The starting design was a nanobody set against a mostly helical face of an acyl-carrier protein from Bacillaceae.

Target sequence: MAVVIKEAIFTIFAEVLELEENEITFDFSKEEHSEWDSVNSLRLFTNIEEELDVRLDMNAFMNAATIREVVALVEAQQA

Starting nanobody: EVQLVESGGGLVQAGGSLRLSCVASGITISDHWLAWYRQPPGNERDWVATIRDGNIYYADSVKGRFTVSRDNAKNTLYLQMNSLEPEDTATYYCWDISVNIWGQGTLVTVSS

Here is the predicted structure of the unmutated complex.
């Protein structure tokens, strides 16, 4: 199955954070978006692992500051 | 009715230990994503630990001092806290992420 990881992650972020997909970009950051707090971070983590069938490093994920960094973590597991 | 109920909080001296319990009723938690969070006074909730199946994850600030375990027969999640520090003072919550249910919290105060 071919999965476009970026698009799947953008969709998950929009759903968990209750935003429109056009508000989601690679530069979307925790610093600028209070919706991405520690509780929602864990929701994002669990949804990404379940929907994309990947195993991520939890501390690396919780320390990610932007969606670009999250995408990089997921792509590293798909390689 | 579905509930998570934390207990075991209290006042303890720095360097001491406490064990927190989170008893689930109305659901079976054995295969759920479960987490411990804590909320220090005047701050937001911080992640402490997460368990799913045999995988347990800890925040760096508690790694080596806190241990999560689960007793499926008692439908209970535990947090063993050792080498407690004043910075560990917080209300501790259990969270069943799979069904999005939180407990009421139990207060832990660590005195110097």
């Amino acid at each position: 199955m071919a999965v476009v990881i970026k698009e799947a992650i953008f969709t998950i972020f929009a759903e968990v954070l209750e935003l429109e997909e056009n508000e989601i970009t690679f530069d979307f950051s925790k610093e600028e978006h209070s919706e991405w707090d520690s509780v929602n971070s864990l929701r994002l983590f669990t949804n990404i692992e379940e929907e994309l069938d990947v195993r991520l490093d939890m501390n690396a994920f919780m320390n990610a500051a932007t969606i670009r960094e999250v995408v990089a973590l997921v792509e590293a597991q798909q390689a | 009715e579905v509930q998570l109920v934390e207990s075991g909080g209290g006042l303890v001296q720095a360097g001491g230990s406490l064990r927190l319990s989170c008893v689930a009723s109305g659901i079976t938690i054995s295969d759920h994503w479960l987490a411990w969070y804590r909320q220090p006074p005047g701050n937001e909730r911080d992640w402490v630990a997460t368990i799913r199946d045999g995988n347990i994850y800890y925040a760096d600030s508690v790694k080596g001092r806190f241990t999560v375990s689960r007793d499926n027969a008692k439908n209970t999640l535990y947090l063993q806290m050792n080498s407690l520090e004043p910075e560990d003072t917080a209300t501790y919550y259990c969270w069943d992420i799979s069904v999005n249910i939180w407990g009421q919290g139990t207060l832990v105060t660590v005195s110097s």

Every structure and effect described here was predicted, with no input from binding measurements. Numbering is sequential along each chain, not by an antibody scheme, and residues belong to the binder unless marked as the target's.

Framework residues Tyr37 and Trp102, with Trp95 and Ile97 of CDR3, covered the region around target Val39 and Leu42. Trp33 of CDR1 lay against target Phe45 and Thr46, while Arg52 of CDR2 formed a salt bridge with target Glu50. Trp47, Thr50 and Tyr57 gathered around target Met58. Each candidate was made from, and compared with, the best design so far, called the parent sequence.

## Candidate 1

Tyr57Glu, Tyr58Arg, Ala59Val and Ile97Val came together. Tyr57 had touched target Met58, and Ile97 target Leu42 and Thr46. Tyr58 had hydrogen-bonded through its backbone to target Asn59, which Ala59 only grazed.

Predicted binding was essentially unchanged, and the parent sequence stayed. Glu57 and Arg58 kept the old contacts, while Val97 only brushed target Leu42. A backbone bond needs no particular side chain, which probably explained its survival at position 58.

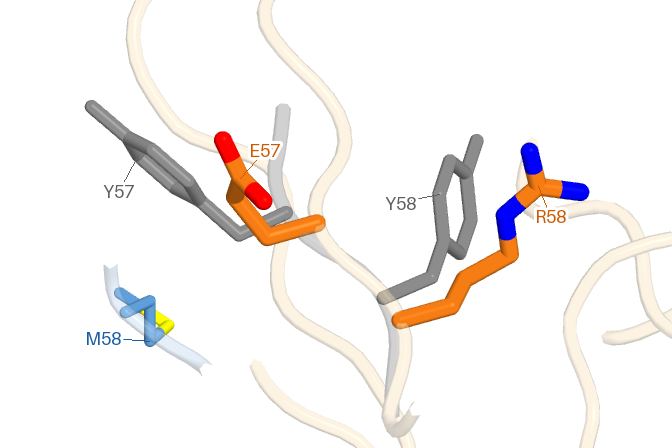
Tyr57Glu and Tyr58Arg near target Met58, with old side chains gray, new ones orange and target residues blue. These views use one predicted model apiece and draw its polar contacts as dashes; the text goes by what most predictions agree on, which may be fewer bonds.

## Candidate 2

This candidate combined Trp33Tyr, Arg52Leu, Tyr57Leu and Asn100Ile. Trp33 and Arg52 had both bonded to target Glu50, Tyr57 had met target Met58, and Asn100 had skimmed target Arg43.

The substitutions were predicted to impair binding severely. The nanobody could not be placed reliably, so no new contacts could be read. Replacing both partners of target Glu50 may have contributed.

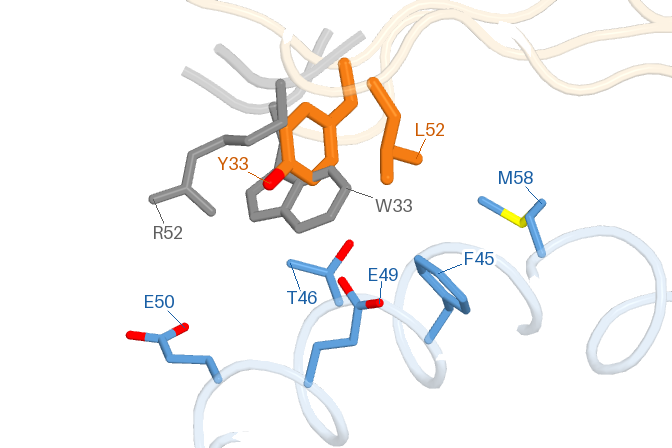
Trp33Tyr and Arg52Leu with target Phe45, Thr46, Glu49 and Glu50.

## Candidate 3

Tyr57Gln alone replaced the CDR2 ring that rested on target Met58.

The modelled interface improved greatly, and this became the parent sequence. Gln57 still touched target Met58 and added hydrogen bonds to the backbone of target Leu56 and Met58. Its amide, both a donor and an acceptor, apparently suited this exposed main chain well enough to outweigh the lost bond between Trp33 and target Glu50.

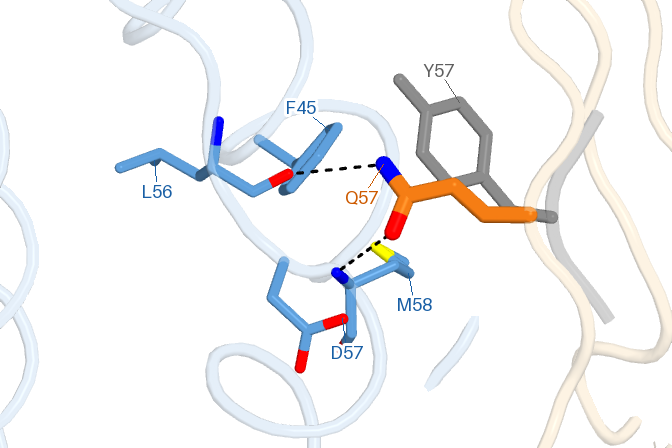
Tyr57Gln beside target Leu56, Asp57 and Met58.

## Candidate 4

Ser98Glu put a negative charge at a CDR3 position that had no consistent contact with the target.

It was predicted to impair binding strongly and was dropped. Glu98 found no steady partner either, and among other shifts Gln57 lost its bond to target Leu56. Repulsion from the acidic target was possible, but the local contacts did not explain so large an effect.

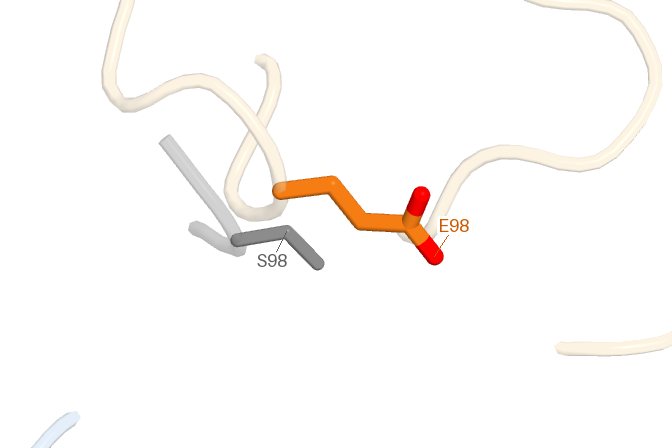
Ser98Glu, with no target residue near enough to draw.

## Candidate 5

Gln57Glu was joined by Tyr58Phe, Ala59Leu and Asn100Arg. Gln57 had bonded to the target backbone, Tyr58 and Ala59 had adjoined target Asn59, and Asn100 had hydrogen-bonded to target Arg43.

The modelled interface deteriorated sharply, leaving no dependable pose. Glutamate lacks glutamine's hydrogen-bond donor, and Arg100 may have repelled target Arg43, but neither effect was isolated.

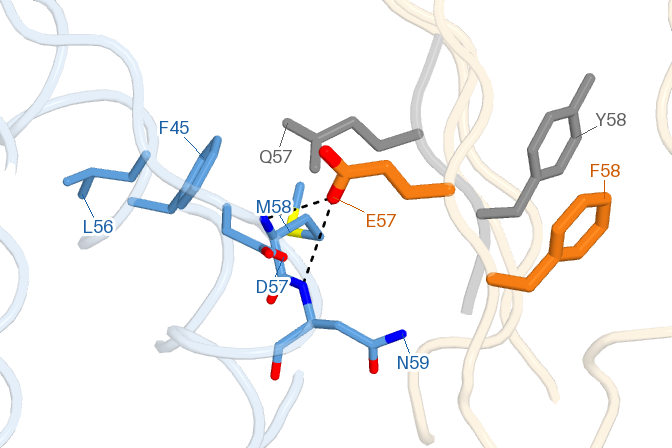
Gln57Glu and Tyr58Phe with target Leu56, Met58 and Asn59.

## Candidate 6

Trp33Leu shrank the CDR1 side chain that spanned target Phe45, Thr46 and Glu49.

This substitution was predicted to impair binding and was not kept. Leu33 made only glancing contact with target Thr46, and Gln57 lost its bonds to the target backbone. Leucine seemed too short to cover this stretch of helix and offered nothing to its acidic residues.

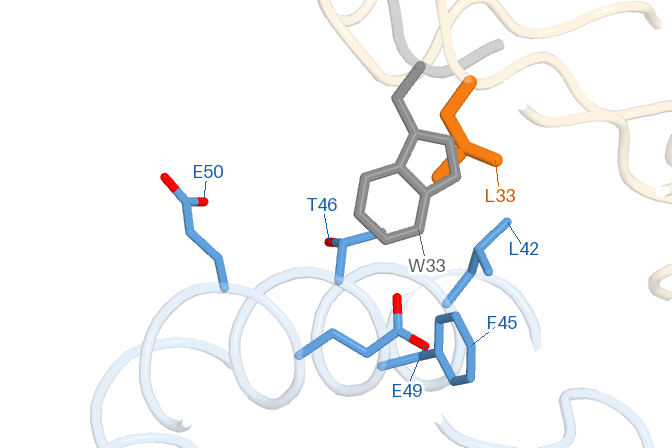
Trp33Leu facing target Phe45, Thr46 and Glu49.

## Candidate 7

Trp33Arg came with Asn55Ser and Tyr58Ser. Trp33 had covered target Phe45, Thr46 and Glu49, Asn55 had no regular partner, and the Tyr58 backbone had bonded to target Asn59.

The modelled interface improved, and all three entered the parent sequence. Arg33 lay along target Thr46 and formed salt bridges with target Glu49 and Glu50. Ser55 grazed target Arg55, and Ser58 kept the backbone bond. A long, positive side chain reaching an acidic patch was the likeliest reason, although the serines may also have helped.

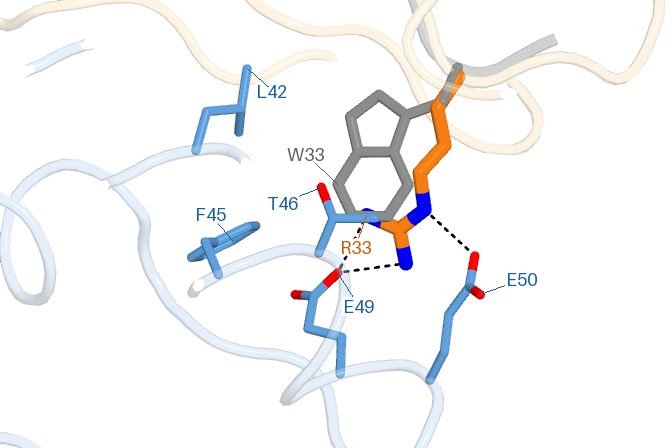
Trp33Arg with target Thr46, Glu49 and Glu50.

## Candidate 8

The substitutions were Arg33Gln, Thr50Phe, Ser55Gly and Trp95Glu. Arg33 had paired with target Glu49 and Glu50, and Trp95 had covered target Val39, Leu42 and Arg43. Thr50 and Ser55 had lightly touched target Leu42 and Arg55, respectively.

Together they were predicted to impair binding greatly. Phe50 nestled against target Leu42, Phe45, Thr46 and Met58, Glu95 paired with target Arg43, and Gln33 hydrogen-bonded to target Glu50. These gains apparently could not replace the tryptophan's broad surface and the arginine's charge.

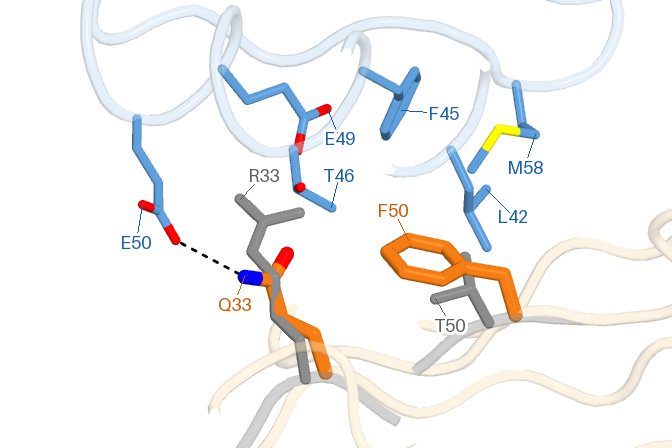
Arg33Gln and Thr50Phe among target Leu42, Phe45, Thr46, Glu50 and Met58.

## Candidate 9

Arg33Pro, Ala35Leu and Arg52Tyr replaced both arginines that paired with the target's glutamates, along with an alanine just touching target Leu42.

The modelled interface deteriorated badly, and no trustworthy placement emerged. Loss of the salt bridges was a plausible cause, though proline could also have distorted CDR1, or leucine crowded its neighbours.

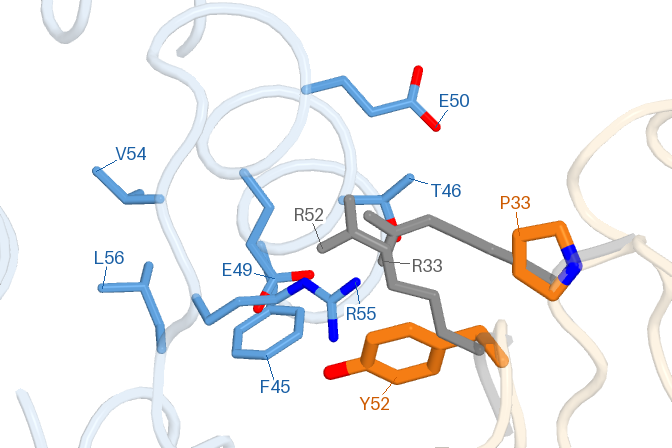
Arg33Pro and Arg52Tyr, overlaid on the parent's pose, with target Glu49, Glu50 and Arg55.

## Candidate 10

Gly54Asp and Ile56Pro in CDR2 accompanied Ile97Val and Ser98Glu in CDR3. Of the old residues, only Ile97 had a steady contact, with target Leu42.

The set was predicted to improve binding and became the parent sequence. Val97 reached target Leu42 and Thr46, while Arg33 gained target Phe45 but lost its bridge to target Glu50. Glu98, harmful alone in candidate 4, sat near the like charge of target Glu50. Better packing or altered loop shape may have offset this, but the contacts gave no clear answer.

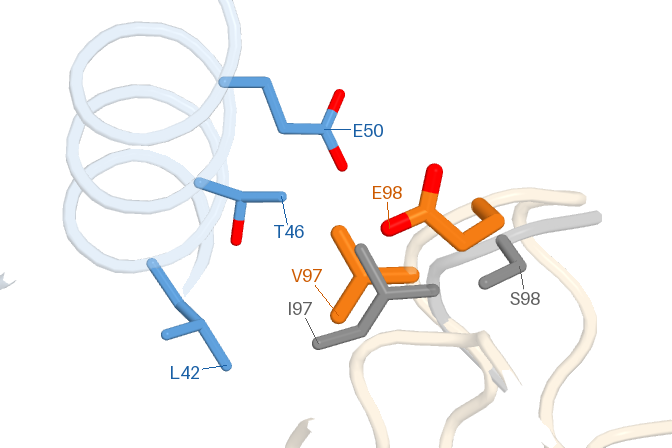
Ile97Val and Ser98Glu near target Leu42, Thr46 and Glu50.

## Candidate 11

Trp95Met exchanged the ring lying over target Val39, Leu42 and Arg43 for a flexible nonpolar chain.

The modelled interface deteriorated, so Trp95 stayed. Met95 only skimmed target Val39 and Arg43, and contacts elsewhere were unchanged. The site appeared to need the size and flat face of tryptophan as well as its hydrophobicity.

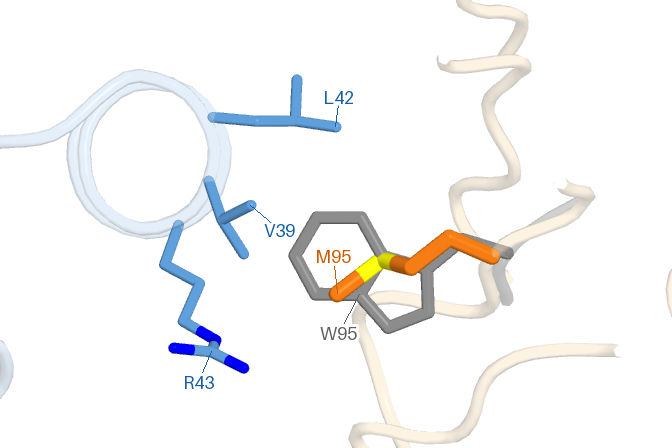
Trp95Met opposite target Val39, Leu42 and Arg43.

## Candidate 12

Arg33Tyr, Asp53Glu, Ala59Val and Glu98Leu were tried together. Arg33 had engaged target Phe45, Thr46 and Glu49, and Asp53 had no stable partner. Ala59 had brushed target Asn59, and Glu98 had sat near target Glu50.

The combination was predicted to impair binding markedly. Glu53 paired with target Arg55 and Leu98 removed the like-charge contact, but Tyr33 retained only target Thr46, and Gln57 lost its bond to target Leu56. Those losses probably outweighed the gains.

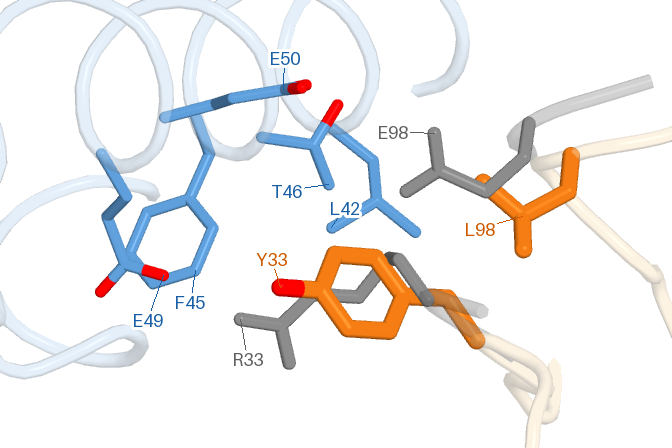
Arg33Tyr and Glu98Leu with target Phe45, Thr46, Glu49 and Glu50.

## Candidate 13

This candidate carried Arg52Leu, Asp53Thr, Ala59Gly and Trp95Glu. Arg52 had bridged to target Glu50, and Trp95 had covered target Val39, Leu42 and Arg43. The other two had little or no contact.

The modelled interface deteriorated severely, with no credible docked arrangement. Removing a salt bridge while putting a charge against a largely nonpolar patch was the likely cause.

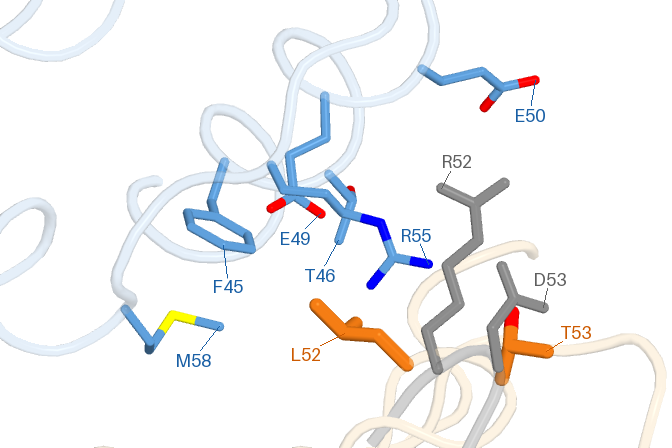
Arg52Leu and Asp53Thr with target Glu49, Glu50 and Arg55.

## Candidate 14

Arg33Tyr, Gln57Tyr and Glu98Trp introduced aromatic rings. The old residues had, in turn, paired with target Glu49, bonded to the target backbone and neighboured target Glu50.

These rings were predicted to impair binding heavily. Tyr33 touched target Leu42 and Thr46, Tyr57 target Met58, and Trp98 target Thr46. Extra packing seemed a poor exchange for specific polar bonds.

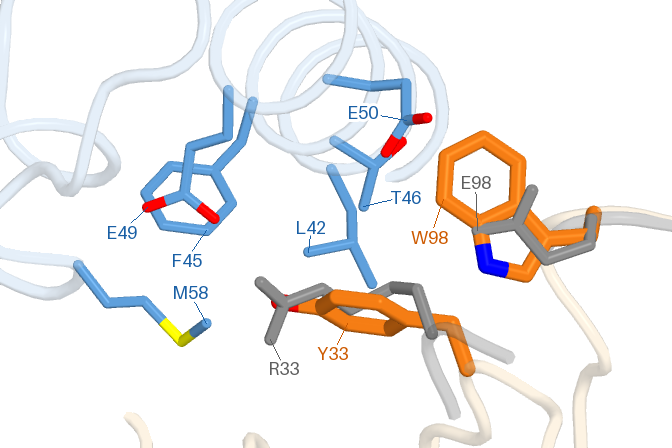
Arg33Tyr and Glu98Trp beside target Leu42, Thr46, Glu49 and Glu50.

## Candidate 15

Arg33Leu and Trp95Gln were combined with Ser58Ile and Ala59Gln. Arg33 and Trp95 had lain along the target helix from Val39 to Glu49, while Ser58 and Ala59 had adjoined target Asn59.

A large deterioration of the modelled interface followed. Positions 58 and 59 kept their contacts, but Leu33 reached only target Thr46, and Gln95 scarcely met target Leu42. Given candidates 6 and 11, these two were the probable causes.

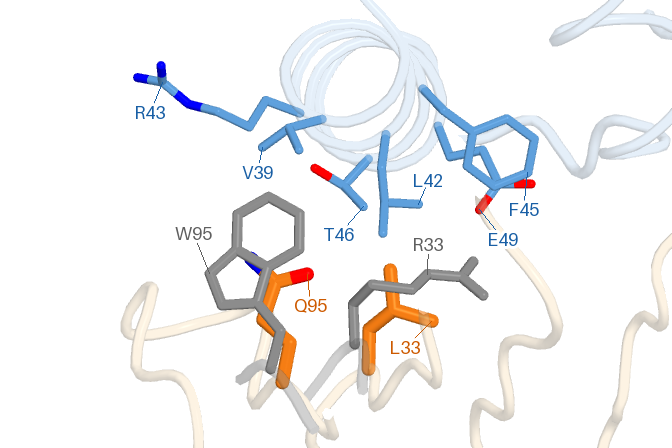
Arg33Leu and Trp95Gln along target Val39, Leu42, Thr46 and Glu49.

## Candidate 16

Arg33Lys, Gln57Arg, Ser58His and Trp95Leu altered the respective partners of target Glu49, the target backbone at Leu56 and Met58, target Asn59, and the patch around target Leu42.

They were predicted to impair binding drastically, and the pose was too uncertain to interpret. Lysine preserved the charge at position 33, but its merit could not be separated from the loss of Gln57 and Trp95.

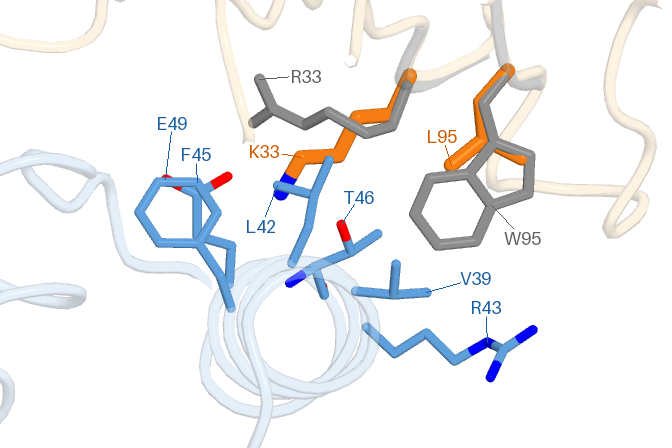
Arg33Lys and Trp95Leu, overlaid on the parent's pose, with target Val39, Leu42, Thr46 and Glu49.

## Candidate 17

Arg33Trp, Gln57Tyr and Glu98Ser restored starting residues, alongside Asn100Asp. Arg33 had paired with target Glu49, Gln57 had bonded to the target backbone, Glu98 had neighboured target Glu50, and Asn100 had no lasting contact.

The modelled interface deteriorated steeply. Trp33 met target Phe45, Thr46 and Met58 and bonded to target Glu50, Tyr57 touched target Met58, and Asp100 paired with target Arg43. These contacts apparently did not make up for those of Arg33 and Gln57.

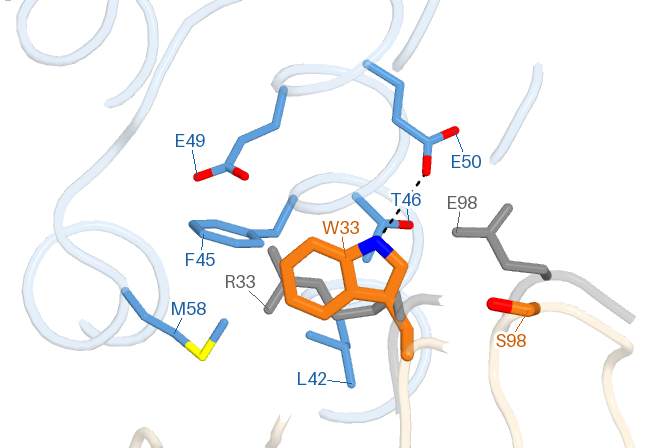
Arg33Trp and Glu98Ser with target Phe45, Thr46, Glu50 and Met58.

## The resulting design

Candidate 10 was the best overall, with predicted binding far better than that of the starting design. It carried Trp33Arg, Gly54Asp, Asn55Ser, Ile56Pro, Tyr57Gln, Tyr58Ser, Ile97Val and Ser98Glu, and its interface was modelled with confidence.

Final nanobody: EVQLVESGGGLVQAGGSLRLSCVASGITISDHRLAWYRQPPGNERDWVATIRDDSPQSADSVKGRFTVSRDNAKNTLYLQMNSLEPEDTATYYCWDVEVNIWGQGTLVTVSS

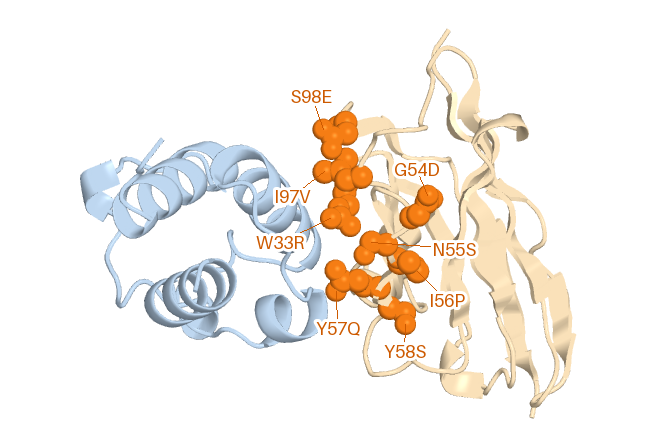
The final complex, with the target pale blue, the binder pale orange and side chains that differ from the start as orange spheres.

The predictions favored a binder that matched three neighbouring features of the target. Around target Val39 and Leu42, they favored broad aromatic cover from Trp95, supported by Val97 and by Tyr37 and Trp102, two residues that were never varied. At target Glu49 and Glu50, they favored the long, positive side chains of Arg33 and Arg52, although that evidence came from combined substitutions. At the backbone of target Leu56 and Met58, they favored the neutral amide of Gln57, the clearest gain from a single substitution. Nearby, Trp47 and Asp60 engaged target Asn59, as did the backbone of position 58 with several different side chains.

The predictions disfavored smaller residues at position 95, leucine at position 33, and combinations that gave up either arginine or Gln57, even when new packing or salt bridges appeared elsewhere. They also argued against copying Glu98 by itself, since it was harmful alone and was carried forward only with other substitutions.